# A nanobody against a bacterial DUF4242 protein

Our target is a bacterial DUF4242 domain-containing protein, and the sequence we use may be just one domain of it. The site combines helical surface with neighbouring loops.

Here is the target: MPRYLIERDLPGAANLTTEDLAKIARTSNDAVASLGVPYTWVTSYVAGDKIYCVHEAQDAETIREHARRGGFPCTLVAEVTNEFGPQTADLMPAR

And here is our starting binder, a 121-residue nanobody: EVQLVESGGGVVQPGGSLRLSCAASGFTFDDYMMSWVRQAPGKGPEWVSSIQPVIGYALYADSVKGRFTISRDNSKNTLYLQMNSLRPEDTALYYCARDKYGPDIEYLDYSSQGTLVTVSS

Predicted complex (target, then binder):
């Protein structure tokens, strides 16, 4: 399934408590279950006034429907086309 | 016992404003998404707006975006709908509901009796 990066503008997100996040997560899990199609919530990061989520779904519309059902902002939905990190350098041998 | 009691309906001219209130009791209000639903005479129910309990994010039907504002006060267990720039097609019975999932009225489990809003010249 395609992987998506979602940006959510949420003023005050940095102040969300662990209890708040647990409630948000329960809502997200219930929304996933309600979709009736394959859907994976991979992880989410709270950073400043934003939440960045990584989900896997058939298309961006499924990502937006999850957001509608859970009551989540959905500022940007972008398909992840590539991932790389420090180990990617090892794919090109030094000469 | 879950109770939802709404108020604020009435008769208003086109272009006017009304504010609806919904007092909730018998459940942990700030654990639930809350919604406004309306039913025009001879029509089925239409979802109007929902608001997320934790983050306060609001969702609106396209027909009301920019004119209606949903809000909640978790300390008072109260849901609100500010309706501006009202049109004759907004005439309906308006009720608040406890919601499992945003804009899908099939997932509402409790609702108020409703308050009539009439928009006519």
């Amino acid at each position: 399934m395609p992987r998506y990066l979602i940006e959510r503008d949420l003023p005050g997100a940095a102040n969300l408590t662990t209890e708040d996040l647990a409630k948000i997560a329960r809502t997200s899990n219930d929304a996933v279950a309600s979709l009736g199609v394959p859907y994976t919530w991979v992880t989410s990061y709270v950073a400043g006034d934003k939440i960045y989520c990584v989900h896997e779904a058939q298309d961006a519309e499924t990502i937006r429907e999850h957001a509608r059902r859970g009551g989540f902002p959905c500022t940007l939905v972008a398909e992840v086309t590539n991932e790389f990190g420090p180990q990617t350098a090892d794919l090109m041998p030094a000469r | 016992e879950v109770q939802l009691v709404e108020s604020g309906g009435g008769v208003v001219q086109p272009g006017g404003s009304l504010r609806l209130s919904c007092a909730a009791s018998g459940f942990t209000f700030d654990d639930y998404m809350m919604s406004w639903v309306r039913q025009a005479p001879g029509k089925g129910p239409e979802w109007v707006s929902s608001i997320q309990p934790v983050i306060g994010y609001a969702l609106y039907a396209d027909s009301v975006k920019g004119r209606f504002t949903i809000s909640r006060d978790n300390s008072k267990n109260t849901l609100y709908l500010q309706m501006n720039s009202l049109r004759p097609e907004d005439t309906a019975l308006y009720y608040c509901a406890r919601d499992k999932y945003g804009p899908d009225i099939e997932y509402l489990d409790y609702s108020s009796q409703g308050t009539l809003v009439t928009v006519s010249s």

Numbering runs sequentially along each chain, without an antibody scheme. The target's helices supply Asp20, Lys23, Ile24, Thr27, Asp30, Ala31 and Ser34, along with Arg68, Arg69 and Gly70. Its loops add Leu10, Leu16, Gly71, Phe72 and Pro73.

Every structure and binding change here comes from computer prediction, with nothing measured at the bench. Each round mutates the best design so far, which I call the parent, and is compared with it.

## Around the target's Gly71 to Pro73 loop

We begin with Tyr57Trp in the binder, and computed binding goes down sharply. Tyr57 lies against the target's Gly71, Phe72 and Pro73, where glycine and proline offer good surfaces for a flat ring. With tryptophan the nanobody cannot be placed reliably, perhaps because the larger ring fits less easily.

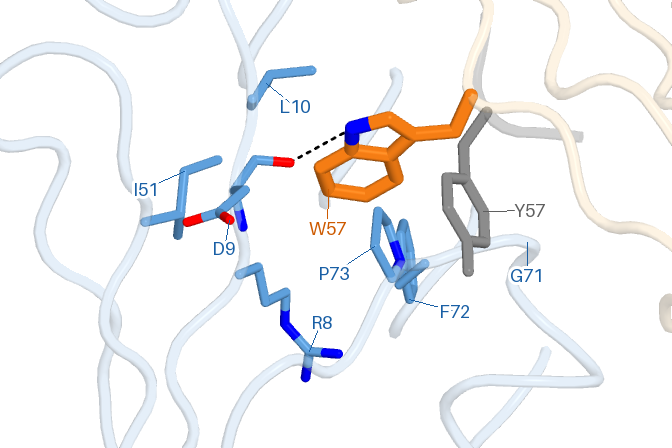
Tyr57Trp, with the old side chain in gray, the new one in orange and target residues, including Gly71, Phe72 and Pro73, in blue. Each close-up shows one of several predicted models, with close polar atoms joined by dashes; the text follows the consensus of the predictions, so the two can differ.

Next comes Tyr57Asn, which ranks worse. The binding geometry again becomes uncertain. A short, polar amide probably cannot cover the target loop as the ring does.

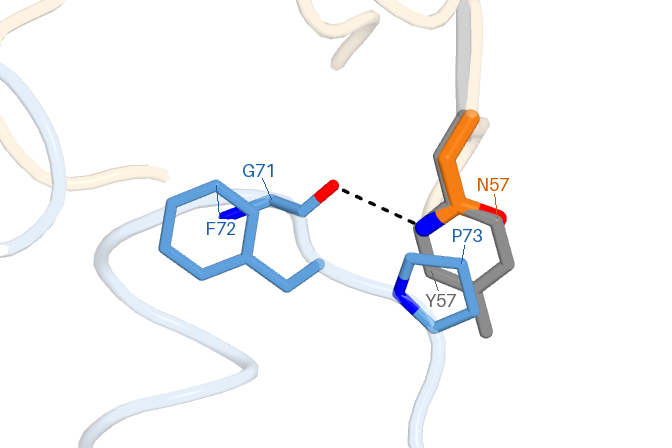
Tyr57Asn beside the target's Gly71, Phe72 and Pro73.

Pairing Met33Phe with Val54Ile sends computed binding down. The binder's Met33 only grazes target residues Arg69 to Gly71, whereas phenylalanine rests on Gly70 and Gly71. Isoleucine keeps valine's contacts with the target's Asp20, Lys23 and Ile24. Elsewhere, however, binder Leu59 loses target Arg68. Added bulk may shift the nanobody, though we cannot blame either mutation alone.

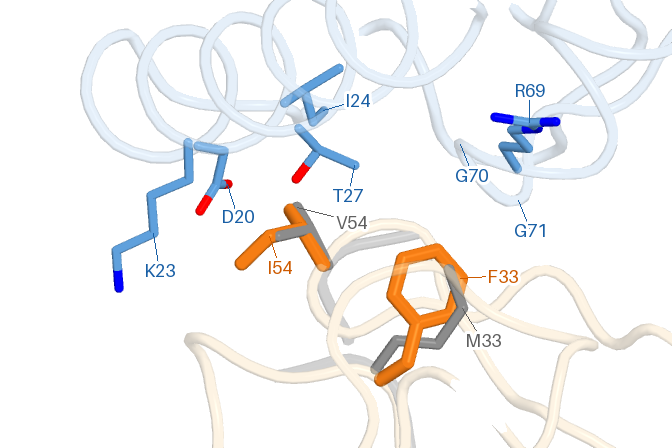
Met33Phe and Val54Ile, with target residues including Asp20, Lys23, Ile24, Gly70 and Gly71.

With Tyr57Ala and Leu59Val together, the design ranks far worse. Both side chains shrink, one over the target loop and the other beside target Arg68, and no dependable complex emerges. Lost packing is a plausible cause.

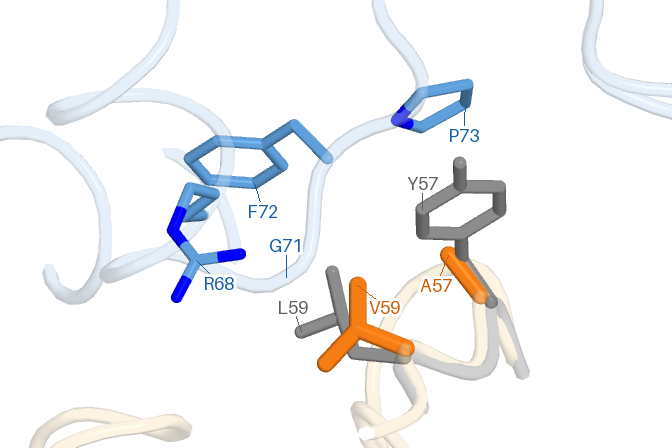
Tyr57Ala and Leu59Val laid onto the parent's pose, near target Arg68, Gly71, Phe72 and Pro73.

Now take Leu59Gln by itself: computed binding goes up. Leucine simply leans on the target's Arg68. Glutamine keeps that contact and adds a hydrogen bond to the arginine's backbone, something a hydrocarbon side chain cannot do. That bond likely explains the gain, and this design becomes the parent.

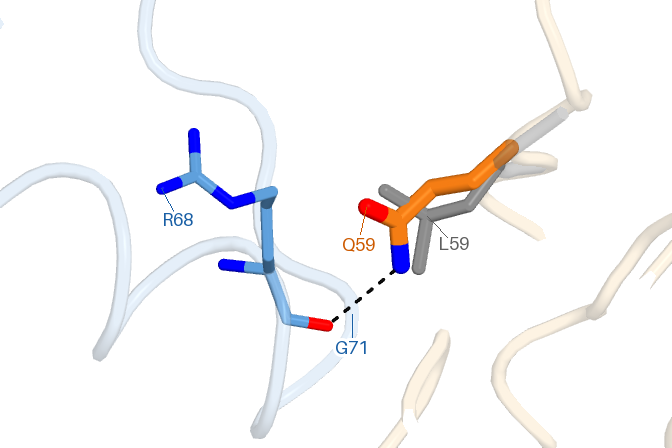
Leu59Gln with the target's Arg68 and Gly71.

The following round combines Gln52Asp with Tyr57Trp and ranks far worse. In the parent, binder Gln52 hydrogen-bonds to the backbone of target Gly70 and sits against Gly71, while binder Tyr57 covers the loop. The variant has no trustworthy placement. Aspartate is shorter and lacks glutamine's hydrogen-bond donor, but tryptophan has already hurt on its own, so aspartate's share is unknown.

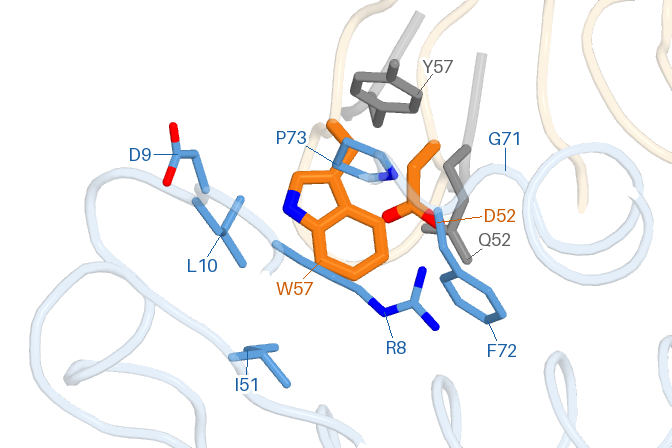
Gln52Asp and Tyr57Trp, with target residues including Leu10, Gly71, Phe72 and Pro73.

When we make Gln59Leu and Asp104Gly, computed binding goes down. The restored leucine gives up the bond to target Arg68 and merely brushes Gly71, and binder Gln52 loses its bond to target Gly70. Binder position 104 has no steady contact either way. I suspect the lost hydrogen bonds, although this round does not separate the mutations.

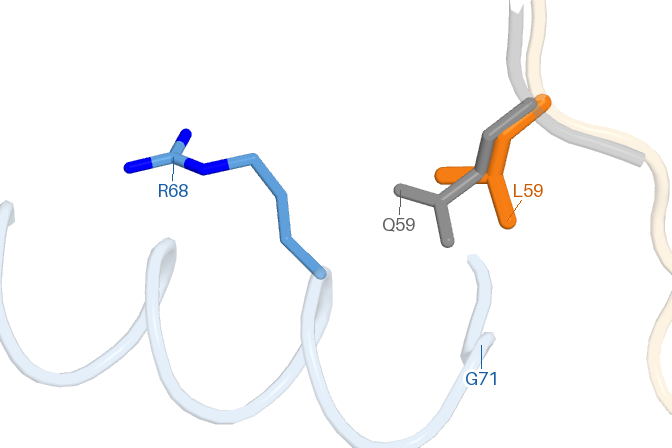
Gln59Leu near target residues Arg68 and Gly71.

Asp31Ile with Tyr57Trp ranks worse. The binder's Asp31 forms a salt bridge with target Lys23, and isoleucine keeps only an uncharged contact there. This time tryptophan does settle on the target's Gly71, Phe72 and Pro73, so the larger ring can be accommodated. The cost could come from its fit, the missing charge, or both.

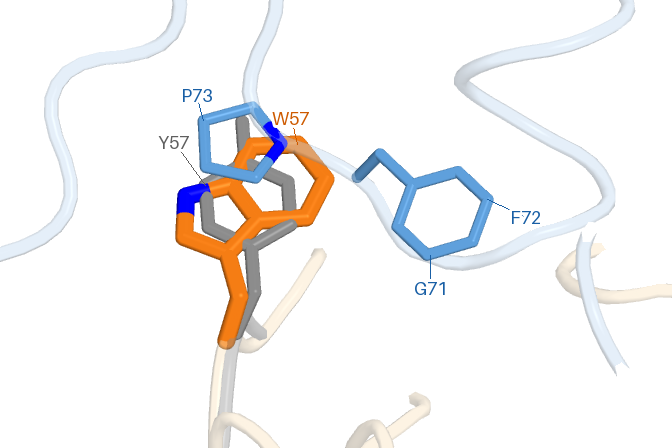
Tyr57Trp against the target's Gly71, Phe72 and Pro73.

On to Gln52Leu, where computed binding goes down steeply. Leucine's side chain cannot reproduce glutamine's hydrogen bond to target Gly70, and the predicted arrangement becomes unreliable. Because this is a single mutation, it suggests more directly that this stretch of backbone prefers a polar partner.

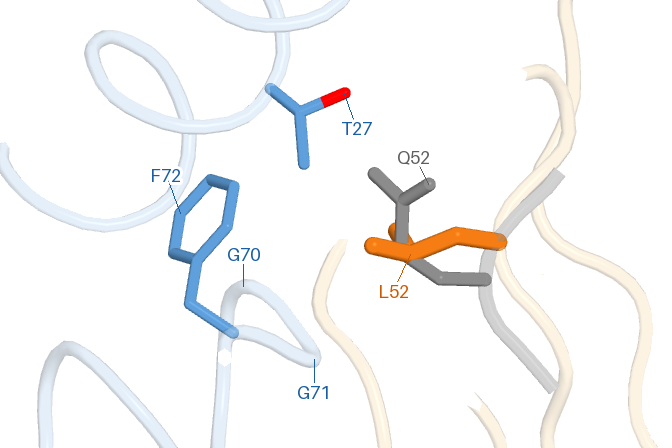
Gln52Leu among target residues Thr27, Gly70, Gly71 and Phe72.

## The hydrophobic patch and its borders

Our next mutation, Ile55Arg, ranks far worse. The binder's Ile55 nestles among the target's Leu10, Ile24 and Phe72, all nonpolar. With arginine there is no convincing complex, presumably because a long, charged side chain is costly to bury in that patch.

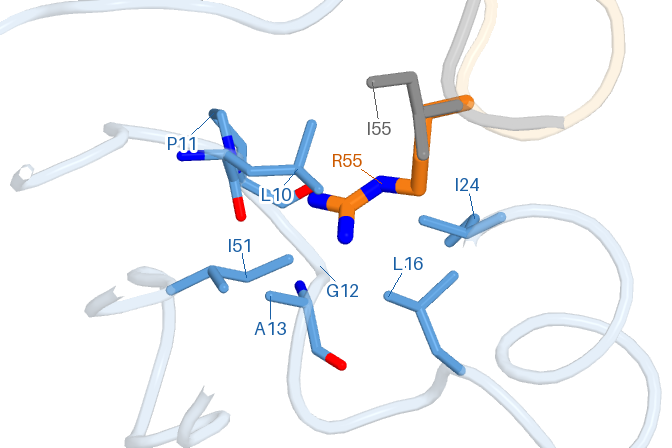
Ile55Arg superimposed on the parent's pose, with target residues including Leu10, Leu16 and Ile24.

Tyr57Phe leaves computed binding essentially unchanged. Phenylalanine covers the target's Gly71, Phe72 and Pro73 just as tyrosine does, which suggests that the ring matters and the hydroxyl adds little. The parent keeps its tyrosine.

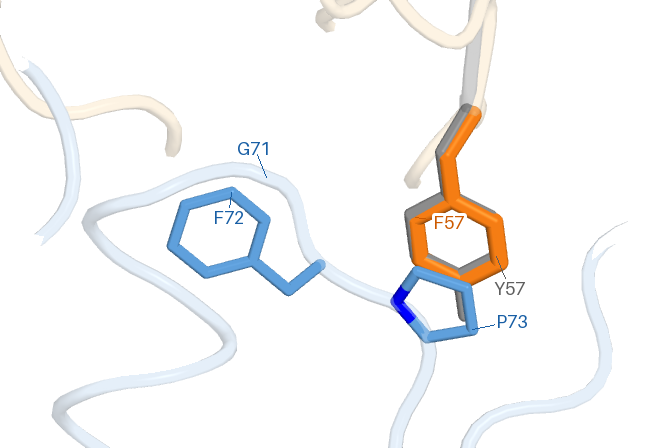
Tyr57Phe alongside target Gly71, Phe72 and Pro73.

At the same position, Tyr57Arg ranks far worse. The ring's loop contacts give way to an uncertain placement. Arginine has a flat tip, but it is charged and flexible, and apparently a poor substitute for a six-membered aromatic ring.

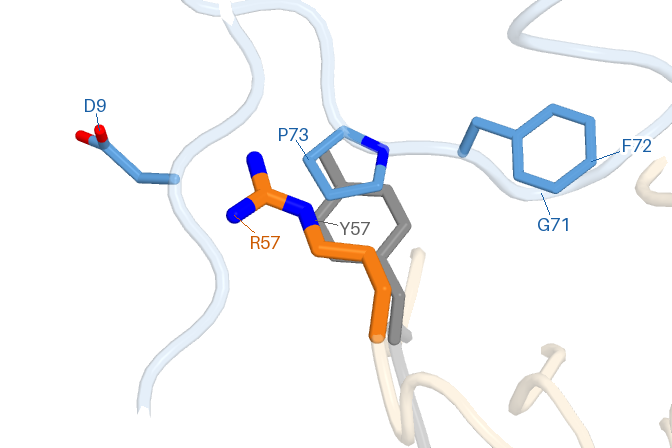
Tyr57Arg with the target's Asp9, Gly71, Phe72 and Pro73.

## Along the helix bearing target Lys23 and Ser34

Here we combine Asp31Thr and Met33Tyr, and computed binding goes a long way down. Threonine lacks the charge that pairs with target Lys23, while tyrosine adds bulk where methionine only skims target Arg69 to Gly71. Either could matter, and the modelled complex is too uncertain to tell us which.

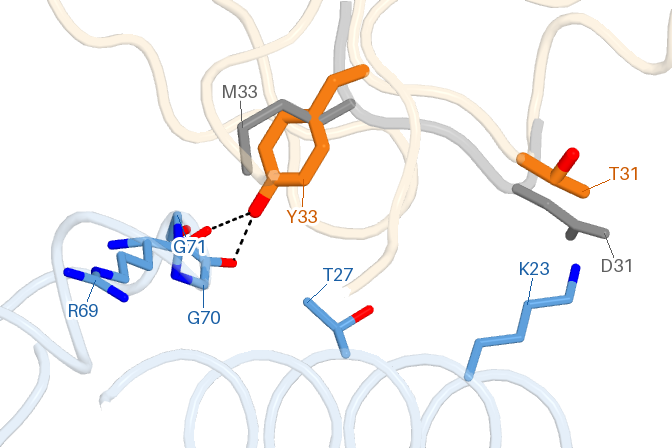
Asp31Thr and Met33Tyr near target Lys23, Thr27, Arg69, Gly70 and Gly71.

A design carrying Val54Arg and Ile55Leu ranks far worse. In the parent, the valine meets target Asp20, Lys23 and Ile24, and the isoleucine occupies the hydrophobic patch. You might expect arginine to pair with that aspartate, but it would also sit near the lysine, and leucine changes the shape offered to the patch. No reliable complex results, so both explanations remain guesses.

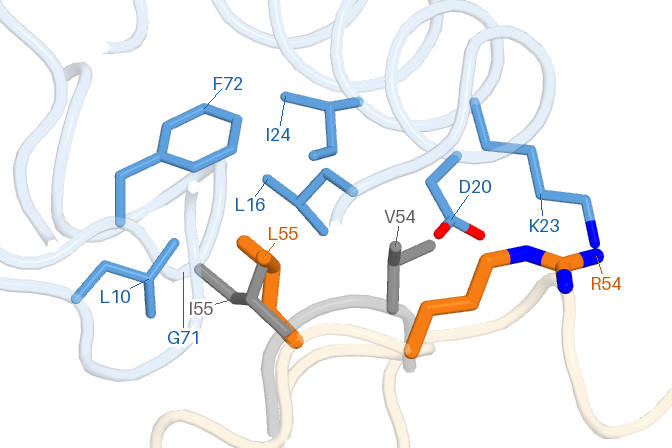
Val54Arg and Ile55Leu laid onto the parent's pose, with target residues including Leu10, Asp20, Lys23, Ile24 and Phe72.

Now we make Asp30Ser and Asp104Gly in the binder, and computed binding goes up. Neither aspartate has a steady target contact. Afterwards, serine lightly touches target Lys23 and glycine still has no stable partner. The contacts do not explain this result, and neither mutation can take sole credit. Both pass into the new parent.

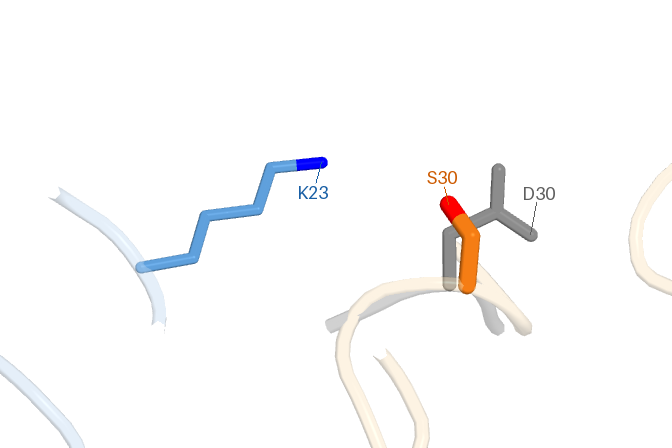
The binder's Asp30Ser beside the target's Lys23.

With Tyr101Phe, the design ranks better. Tyrosine rests against the target's Asp30, Ser34 and Arg69, and phenylalanine keeps these while adding Ala31. Binder Gly102 also regains a backbone-to-backbone hydrogen bond with target Arg69, present at the start but absent in the parent. Meanwhile, binder Gln59 loses its packing against target Arg68 but keeps its hydrogen bond. Removing the hydroxyl may let the ring sit more snugly on the helix. We carry Phe101 forward.

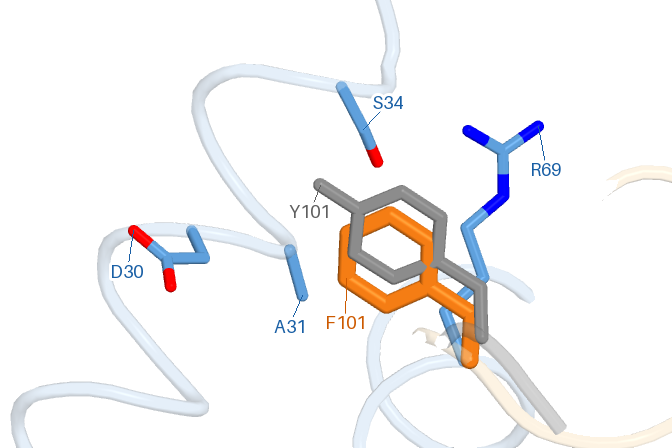
Tyr101Phe with target residues Asp30, Ala31, Ser34 and Arg69.

## Either side of target Phe72

From this parent, Gln59Tyr drives computed binding sharply down. Glutamine's bond to the backbone of target Arg68 is replaced by bonds to the backbones of target Ala67 and Phe72, plus contact with Gly71. That sounds attractive, so the contacts alone do not explain the fall. The Arg68 bond may be especially useful, or the ring may crowd the interface.

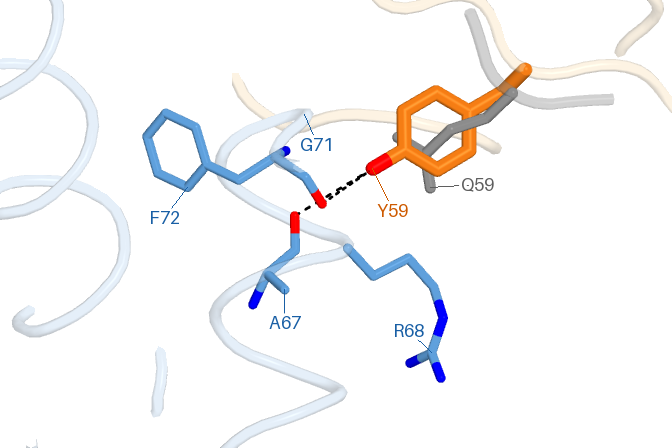
Gln59Tyr among the target's Ala67, Arg68, Gly71 and Phe72.

Ile55Arg, repeated in the current parent, again ranks far worse. Isoleucine still lies against target Leu10, Ile24 and Phe72, and arginine again leaves the nanobody without a credible placement. The gains elsewhere do not seem to offset a charge in this patch.

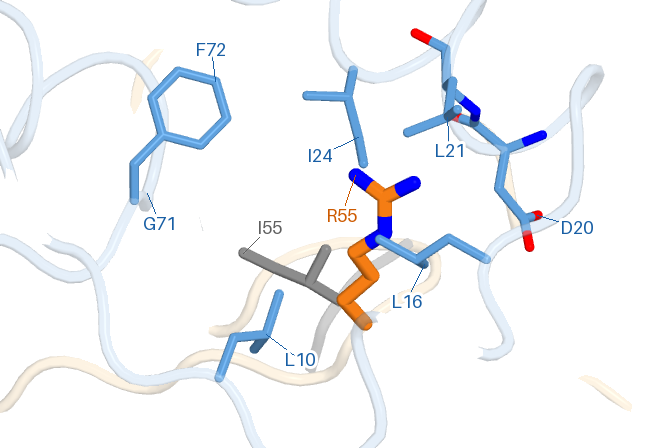
Ile55Arg overlaid on the parent's pose, with target residues including Leu10, Leu16, Ile24 and Phe72.

## The whole interface

The best design overall carries Asp30Ser, Leu59Gln, Tyr101Phe and Asp104Gly. It ranks far better than our starting nanobody, and its interface is predicted with confidence.

Here is its sequence: EVQLVESGGGVVQPGGSLRLSCAASGFTFSDYMMSWVRQAPGKGPEWVSSIQPVIGYAQYADSVKGRFTISRDNSKNTLYLQMNSLRPEDTALYYCARDKFGPGIEYLDYSSQGTLVTVSS

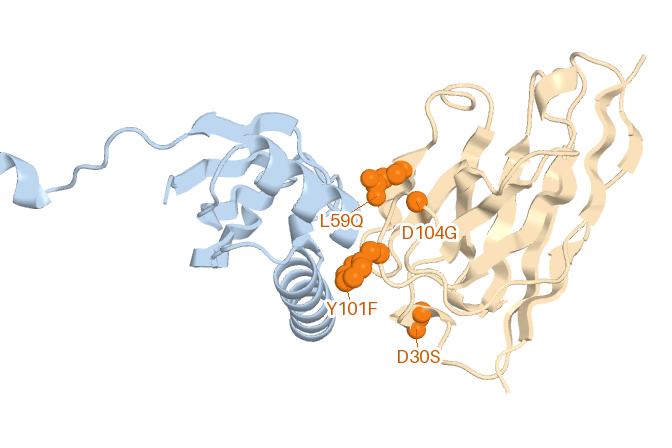
The whole final complex, with the target in pale blue, the binder in pale orange and side chains that differ from the start as orange spheres.

So what does this target want from a binder? The predictions favor a nonpolar core: isoleucine at binder position 55 against target Leu10, Ile24 and Phe72, and tyrosine or phenylalanine at binder position 57 over the target's Gly71 to Pro73 loop. At binder position 101, they prefer phenylalanine to tyrosine against the helix around target Ala31. The binder's compact Val54 stays too, although its replacements are tested only in pairs.

Around that core, they favor glutamines at binder positions 52 and 59, bonding to the backbone at target Gly70 and Arg68 respectively. The final model also has salt bridges from binder Asp31 to target Lys23 and from binder Lys100 to target Asp30, while binder Gly102 bonds to target Arg69 and binder Pro103 rests on target Arg68. No round isolates the value of those salt bridges or of that glycine and proline.

For predicted binding, the things to avoid in the binder are arginine in the hydrophobic patch, a smaller, larger or charged replacement for the ring at 57, leucine in place of either glutamine, and tyrosine at 59, however appealing its extra contacts look.